Designing an antibody against a bacterial metal-binding protein

The target is a metal-binding protein from Alphaproteobacteria, and its sequence may represent a single domain. The binder is an antibody Fv, made of heavy and light variable domains. Every structure and outcome here comes from computation, and none from a binding experiment.

Target sequence: MPDDDQPLLHVCVTCKNAKLPAPGEDDPAHGRVLYERIAVKLQGDAEAPIAVEPIVCMANCEQGCSVAISAPGKWSYLLGHLTPDHADDLITYGAAFRASKKGTVFRSKRPASLYDAIVARFPGMLAKDEEPQT

Starting antibody: VH: QVQLQESGPGLVKPSETLSLTCSVSGGSVSGVSLTWIRQPPGKGLEWVGYINDKRNTYYNPSLKSRITISVAPSKNHFSLELTSMTAADTAVYYCARSGDKGSRALLYWGQGTLVTVSS VL: DIVMTQSPVSLPVTPGEPASISCNSSQSDPRSKRNNLPDWYLQKPGQSPKLMIYLTSFRAFGVPDRFSGSGSGTDFTLKISRVEAEDVGVYYCMQVFRNLFTFGPGTRVDIK

Predicted structure:
Amino acid sequence: MPDDDQPLLHVCVTCKNAKLPAPGEDDPAHGRVLYERIAVKLQGDAEAPIAVEPIVCMANCEQGCSVAISAPGKWSYLLGHLTPDHADDLITYGAAFRASKKGTVFRSKRPASLYDAIVARFPGMLAKDEEPQT
Amino acid sequence: QVQLQESGPGLVKPSETLSLTCSVSGGSVSGVSLTWIRQPPGKGLEWVGYINDKRNTYYNPSLKSRITISVAPSKNHFSLELTSMTAADTAVYYCARSGDKGSRALLYWGQGTLVTVSS
Amino acid sequence: DIVMTQSPVSLPVTPGEPASISCNSSQSDPRSKRNNLPDWYLQKPGQSPKLMIYLTSFRAFGVPDRFSGSGSGTDFTLKISRVEAEDVGVYYCMQVFRNLFTFGPGTRVDIK
Repeated sequence: MPDDDQPLLHVCVTCKNAKLPAPGEDDPAHGRVLYERIAVKLQGDAEAPIAVEPIVCMANCEQGCSVAISAPGKWSYLLGHLTPDHADDLITYGAAFRASKKGTVFRSKRPASLYDAIVARFPGMLAKDEEPQT
Repeated sequence: QVQLQESGPGLVKPSETLSLTCSVSGGSVSGVSLTWIRQPPGKGLEWVGYINDKRNTYYNPSLKSRITISVAPSKNHFSLELTSMTAADTAVYYCARSGDKGSRALLYWGQGTLVTVSS
Repeated sequence: DIVMTQSPVSLPVTPGEPASISCNSSQSDPRSKRNNLPDWYLQKPGQSPKLMIYLTSFRAFGVPDRFSGSGSGTDFTLKISRVEAEDVGVYYCMQVFRNLFTFGPGTRVDIK
């Protein structure tokens, strides 16, 4: 697989999952906890299948936690109803997304926890966001 | 609140082994990352090594053969041994601990202890 | 080994002005740099270092919102929107690569 096609996972850090206990006033949102768990697992890993970035809002916070995955030349997908415990499965899903030519990962090929997680997809009109730097 | 305190000798002879202990109170040594950092006088911070929540150890390659980091959960302590000390090892030694939420960031620090290598 | 650089080496500031500190890391594989997520520490004179920013952009508990972190790839920035006298000290970036921690050389911030 070309390494310059590494997918990017955006994690909404303000999202909450309504089925989990609400965070206290000084506690981070469920989406921030999810981001941090993924980020720690990927931090400094040269062989990571995906990259991860935080994002403040994807207009889906009430169906959280929300994550978007994208790569050049592939469909982009919005996932919802996630919890911090999905961190490992999202990395596994991201590897499958990377291996898929158009980004489609059929339900039977996803981790079981993500069977029904896809909320939406968007056309593969996206190109690479930036050129590789030398 | 989590507090860390280093203890051990302030003076070590060349070629001897440094042994430092970090005592943790207000929190646990279990389920977190535990780190040693040093700072030679007038210089920057240098990572020595850490032991993660699964008890795997990772050491600075420039010191690797000389380092042992271990945990004593029953006493809520963790330790550093650094063998074959030389004048270049004179530094303030800090212990540090991660937070409880899976980050490896060095959230809690001891006050530091100066170790001088002198004949 | 990763080589970390910071600029400037010394940054004299006037209280109330913004300040910006850069951290750059070497990488042999351009694609691995997308998951460089450095932390920032402040060591005030005579004190132990204190975590300010972790995972590039998150403030540690109790850190005022005048501190922010940003960047990607190999280039990262700590900004102070309005410097206060209590912000004096040495700022270190720190990066993890394959479970090895590397501190930058530090940037000294002083009041003019």

Numbering runs sequentially along each chain rather than following an antibody convention. The site comprises a target helix including Arg32, Tyr35, Glu36, Ala39 and Val40, a loop from Gln43 to Ile50, a strand from Ala51 to Pro54, and the region around Gln6. The starting antibody meets it mainly through the light chain. Each round makes replacements in the template, meaning the best design so far, and is compared with it.

Round 1. With light R31D, R34N, F97E and R98Y, computed binding goes down sharply. In the template, light Arg31 rests against target Asp3, and light Arg34 hydrogen-bonds to the Gln6 backbone and packs against Ala51. Light Phe97 covers target Gly44 and Ala46, while light Arg98 pairs backbone to backbone with Gly44. The variant cannot be placed reliably, so its contacts are unknown. Removing three arginines and adding two carboxylates near an acidic surface plausibly causes repulsion, but no single replacement can be blamed. The starting design remains the template.

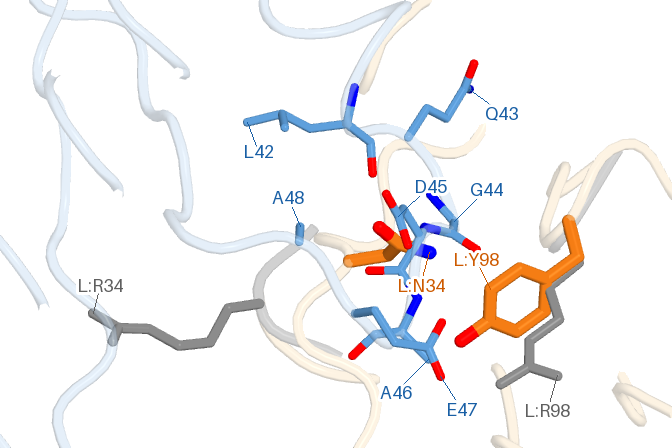
Light R34N and R98Y overlaid on the template's pose near target Leu42 to Ala48, with old side chains gray, new ones orange and target residues blue. Each close-up shows one of several predicted models, with close polar atoms joined by dashes; the text follows the consensus of the predictions, so the two can differ.

Round 2. Light L37N and L55Y leave computed binding about the same. Light Asn37 keeps the backbone hydrogen bond to target Gln43 but loses the leucine's packing against Ala39. Light Leu55 lay against target Glu36 and Ala39, whereas the larger tyrosine reaches Ala39, Val40 and Gln43. The pose shifts, adding packing around target Val40 and Asp45 while breaking hydrogen bonds to the Val40 and Gln6 backbones. Gains and losses appear to cancel, and the template stays.

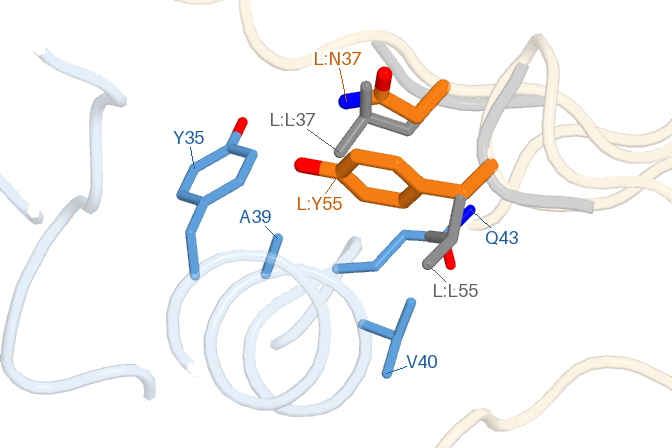
Light L55Y and L37N near target Tyr35, Ala39, Val40 and Gln43, with the old binder overlaid on the new pose.

Round 3. Light N35W and Y54K are predicted to destabilize the complex greatly. Light Asn35 normally nestles against target Leu42 and Ala51 and hydrogen-bonds to the backbones of Gly44, Ile50 and Val52. Light Tyr54, a framework residue, hydrogen-bonds to target Arg32 and Glu36. No dependable pose emerges for the variant. Tryptophan is probably too bulky to stand in for a small, snugly held amide, although the lysine could also contribute. Neither is kept.

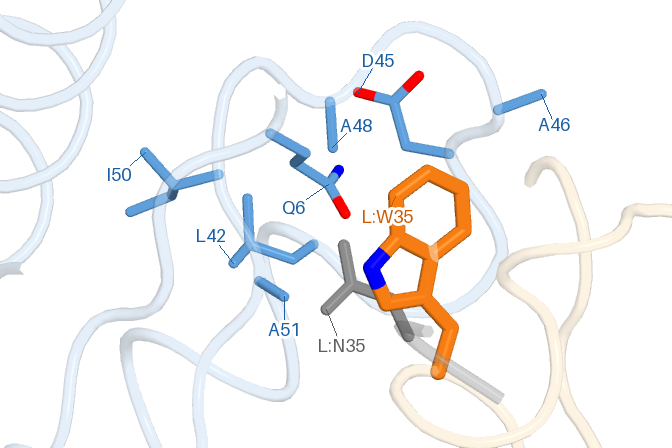
Light N35W among target Gln6, Leu42, Ala46, Ile50 and Ala51.

Round 4. The variant with heavy G102I and R104K and light R34I and Y54S is predicted to bind far worse. In the template, heavy Gly102 only grazes target Val40, and heavy Arg104 hydrogen-bonds to that residue's backbone. On the light chain, isoleucine cannot offer Arg34's side-chain hydrogen bonding near target Gln6, and serine lacks Tyr54's reach toward Arg32 and Glu36. These are possible causes only, since the variant's position is uncertain. The template is unchanged.

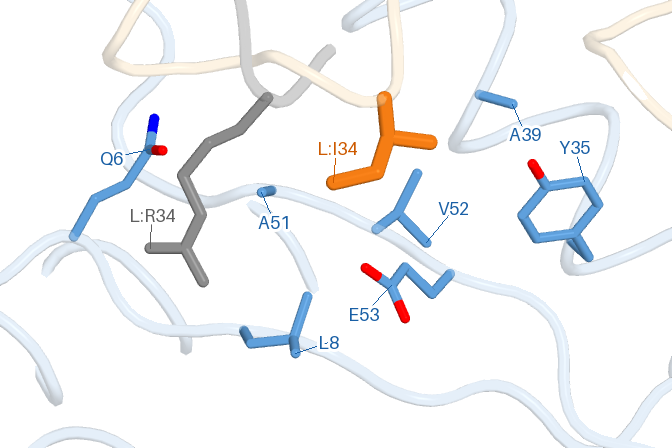
Light R34I overlaid on the template's pose near target Gln6, Leu8 and Ala51 to Glu53.

Round 5. Heavy R104S and light R98F make little difference to computed binding. Heavy Ser104 exchanges the arginine's hydrogen bond to the target Val40 backbone for packing against Val40 and a hydrogen bond to Gln43. Light Phe98 preserves the pairing with target Gly44, which uses only main-chain atoms, and light Phe61 picks up a contact with Asp26. Neither arginine seems essential, but with no advantage the template stands.

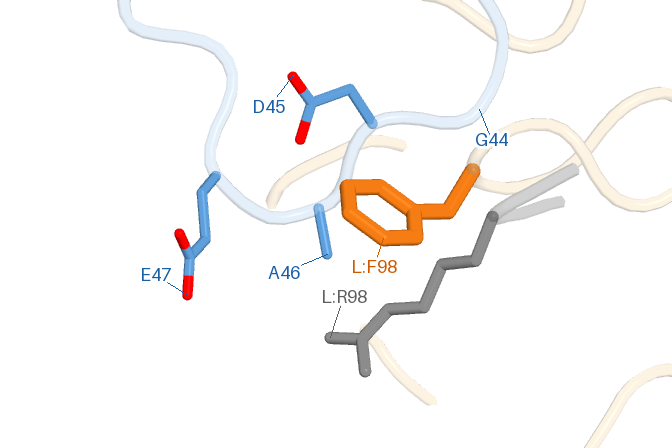
Light R98F beside target Gly44, Asp45, Ala46 and Glu47.

Round 6. Computed binding goes down steeply with light L55A and R98S. Light Leu55 had packed against target Glu36 and Ala39, and light Arg98 had paired with Gly44; the variant has no trustworthy pose. Since tyrosine was tolerated at light 55, alanine may simply be too small to cover the helix, though serine's part cannot be separated. Both are discarded.

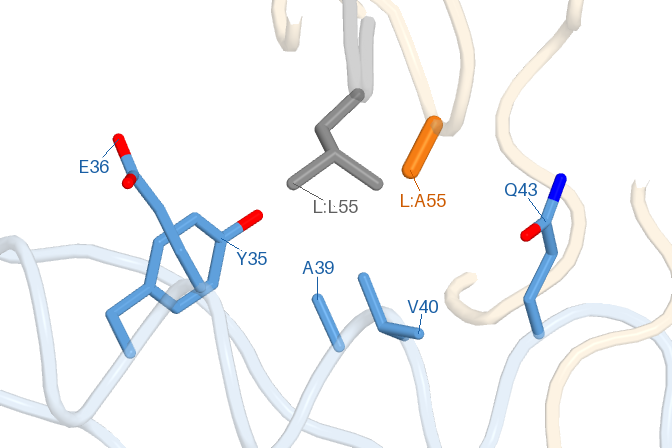
Light L55A facing target Tyr35, Glu36, Ala39, Val40 and Gln43.

Round 7. Heavy G102T and light L37R are predicted to stabilize the complex. Where glycine merely brushed target Val40, heavy Thr102 packs against target Arg37. Light Arg37 gives up the leucine's contact with target Ala39 but keeps the backbone bond to Gln43, adding hydrogen bonds to Tyr35 and the Val52 backbone and a salt bridge with Glu53. Nearby, light Arg31 and Arg34 gain hydrogen bonds to target Gln6, while light Ser32 loses its packing on Ala46 and light Asn35 its bond to Gly44. Arginine's length and hydrogen-bond donors seem well suited to bridging helix and strand, though threonine may share the credit. This variant becomes the template.

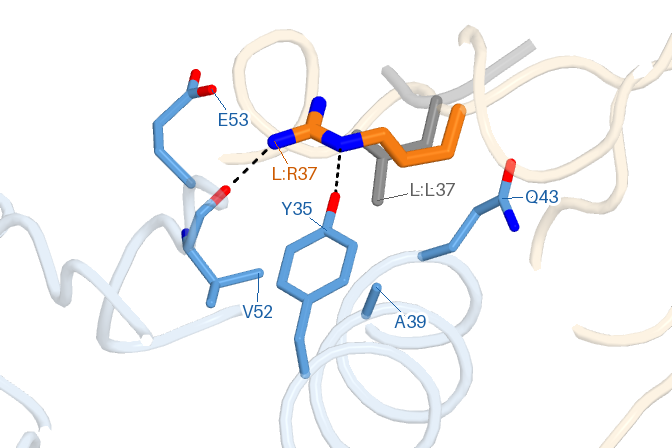
Light L37R with target Tyr35, Ala39, Gln43, Val52 and Glu53.

Round 8. Light D29M, R34M, N35W and R59W give a design predicted to bind much worse. Light Asp29 and Arg59 hardly reach the target, lying near Ala46 and Arg32 respectively. Light Arg34 and Asn35, by contrast, hydrogen-bond to target Gln6 and to the Ile50 and Val52 backbones. The variant cannot be docked with confidence, and losing these polar side chains is the likeliest reason. The round 7 template remains.

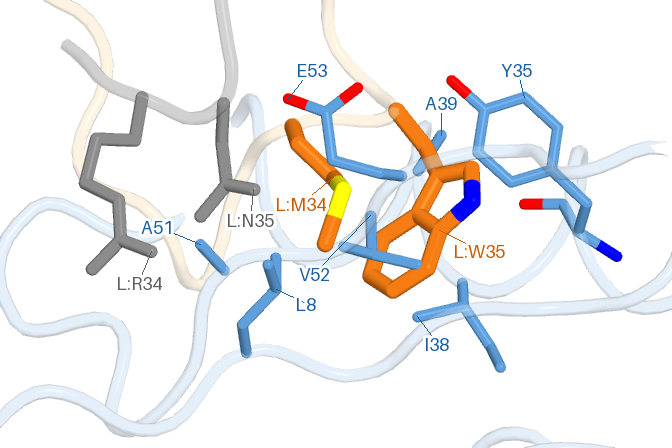
Light N35W and R34M overlaid on the template's pose near target Leu8, Tyr35 and Ala51 to Glu53.

Round 9. Under light N35L and R98Y, computed binding goes down by a wide margin. Light Arg98 packs against target Ala46 in this template, and no reliable pose shows what tyrosine does instead. Leucine is close to asparagine in size, but its side chain cannot hydrogen-bond to the target Ile50 and Val52 backbones. This suggests that light 35 needs polarity as well as fit, although R98Y has not been tested alone. The template is retained.

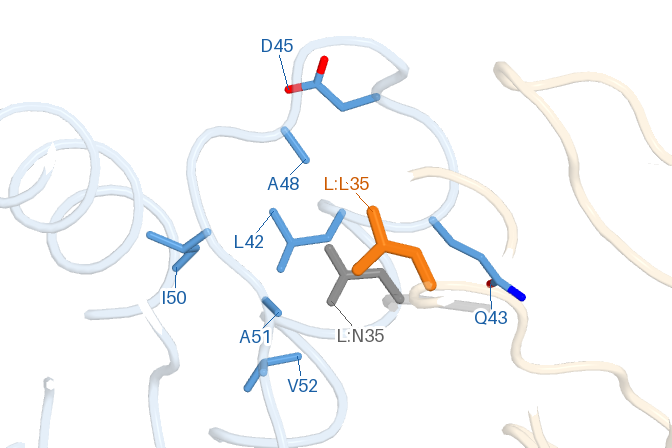
Light N35L among target Leu42, Gln43, Ile50, Ala51 and Val52.

Round 10. Light S32G and Y54G are predicted to destabilize the complex severely. At light 32, serine and glycine alike only skim target Asp45 and Ala46. Light Gly54, however, loses the tyrosine's hydrogen bonds to target Arg32 and Glu36 and its packing against Glu36, making no lasting contact. That loss is the more probable cause, though the flexibility of glycine could matter at either position. Neither carries forward.

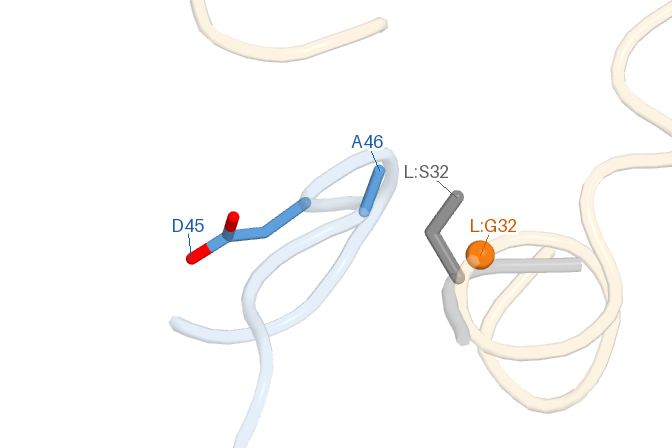
Light S32G next to target Asp45 and Ala46.

Round 11. With light R31L and Y54K, computed binding is essentially unchanged. Light Leu31 keeps the backbone bond to target Gln6 but forfeits the arginine's salt bridge with Glu47. Light Lys54 replaces the tyrosine's hydrogen bonds with a salt bridge to target Glu36, at the price of sitting near the positive Arg32. Elsewhere, packing is gained at target Ala46 and Pro54 and lost at Ala39, and light Arg37 loses its salt bridge. Lysine's tolerance here points toward N35W as the main problem in round 3. The template does not change.

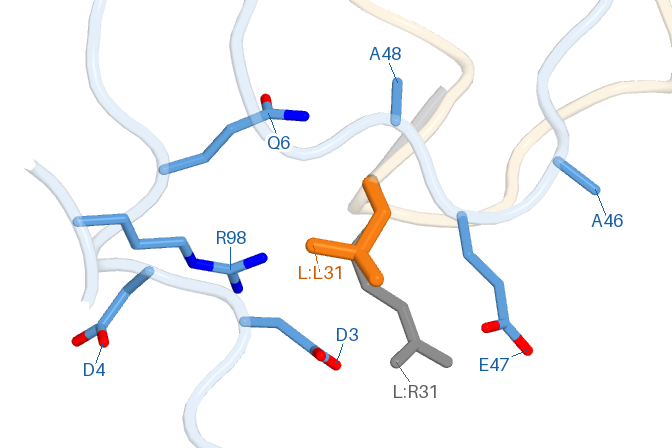
Light R31L near target Asp3, Asp4, Gln6, Ala46 and Glu47.

Round 12. The design with light P38V and F97V is predicted to bind better. Light Pro38 had only a marginal contact with target Gln43, and valine makes no steady one. Light Phe97 packed against target Ala46, whereas Val97 just brushes Gly44. Light Arg37 also loses its salt bridge with target Glu53, which therefore seems dispensable. The contacts do not explain the gain. Both replacements enter the template.

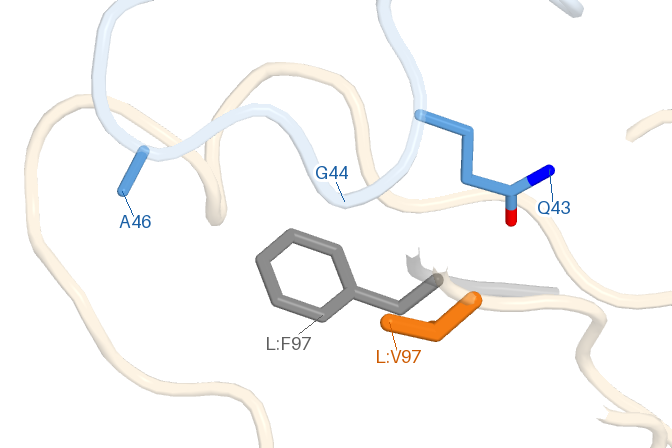
Light F97V beside target Gln43, Gly44 and Ala46.

Round 13. Computed binding goes up with heavy S98E and light K33I, A60D and R98Q. The first three positions make no persistent target contact before or after. Light Gln98 retains the arginine's hydrogen bond to the target Gly44 backbone and also packs against that residue, while heavy Ser103 gains a backbone hydrogen bond to Glu36. The shorter amide may fit the loop more closely, but indirect effects of the other replacements are equally possible. All four join the template.

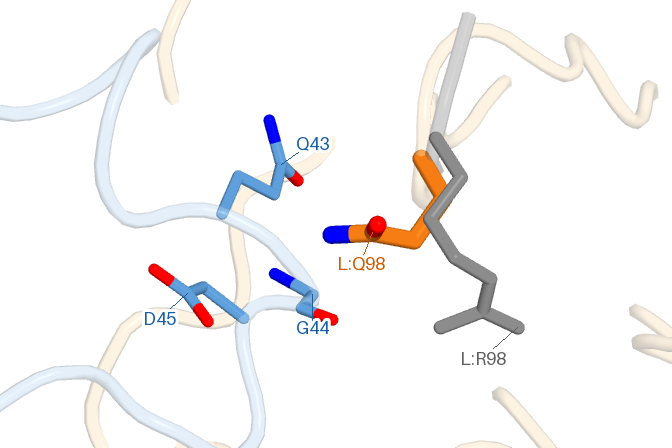
Light R98Q against target Gln43, Gly44 and Asp45.

Round 14. Light R31Y and F61L are predicted to destabilize the complex strongly. In the template, light Arg31 bonds through its backbone to target Gln6 and packs against Ala46, and light Phe61 rests on Asp26. The variant finds no convincing pose. Leucine was tolerated at light 31, so lost charge alone is an unlikely explanation; the tyrosine's bulk or the missing ring at light 61 may be responsible. The template is kept.

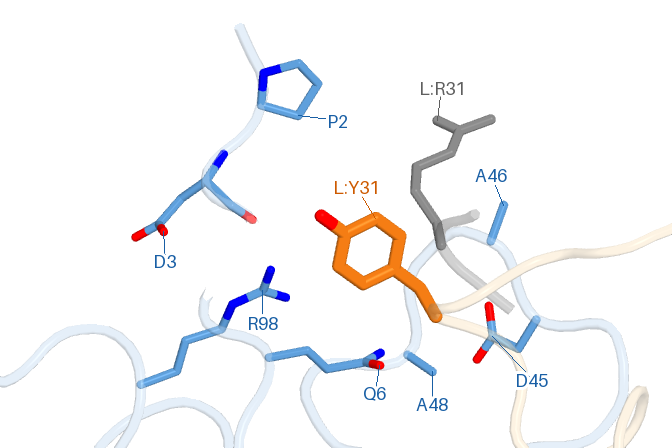
Light R31Y overlaid on the template's pose near target Pro2, Asp3, Gln6, Asp45 and Ala46.

The best design overall comes from round 13. It carries heavy S98E and G102T and light K33I, L37R, P38V, A60D, F97V and R98Q. Its interface is modelled with confidence, and it is predicted to bind far better than the starting antibody.

Final antibody: VH: QVQLQESGPGLVKPSETLSLTCSVSGGSVSGVSLTWIRQPPGKGLEWVGYINDKRNTYYNPSLKSRITISVAPSKNHFSLELTSMTAADTAVYYCAREGDKTSRALLYWGQGTLVTVSS VL: DIVMTQSPVSLPVTPGEPASISCNSSQSDPRSIRNNRVDWYLQKPGQSPKLMIYLTSFRDFGVPDRFSGSGSGTDFTLKISRVEAEDVGVYYCMQVVQNLFTFGPGTRVDIK

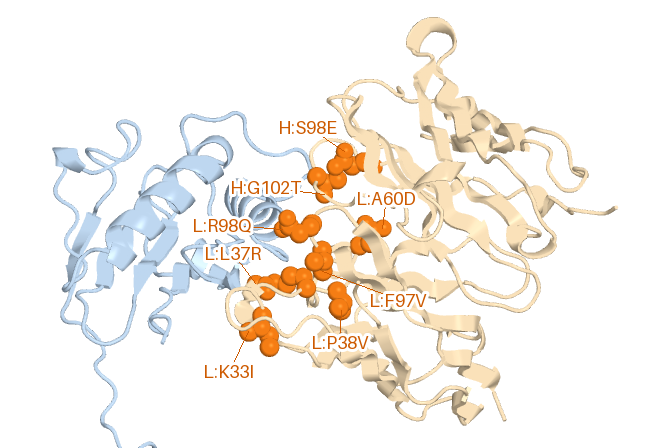
The whole final complex, with the target pale blue, the binder pale orange and side chains that differ from the start as orange spheres.

What does this target want from a binder? The predictions favor polar side chains in the first light-chain loop: Arg34 for target Gln6, a compact Asn35 for the Ile50 and Val52 backbones, and a long Arg37 for Tyr35 and Val52. Along the helix, they favor tyrosine, or possibly lysine, at light 54 to engage target Glu36, with substantial hydrophobic side chains at light 55 and 58. Light Phe61 against target Asp26, light Gln98 against Gly44, and heavy Thr102 and Ser103 bonding to Glu36 complete the modelled interface.

The predictions disfavor hydrophobic residues at light 34 and 35, very small ones at light 54 and 55, and swapping several arginines for neutral or acidic residues near the target's acidic loops. Because the replacements always came in groups, each preference for a single position remains an inference.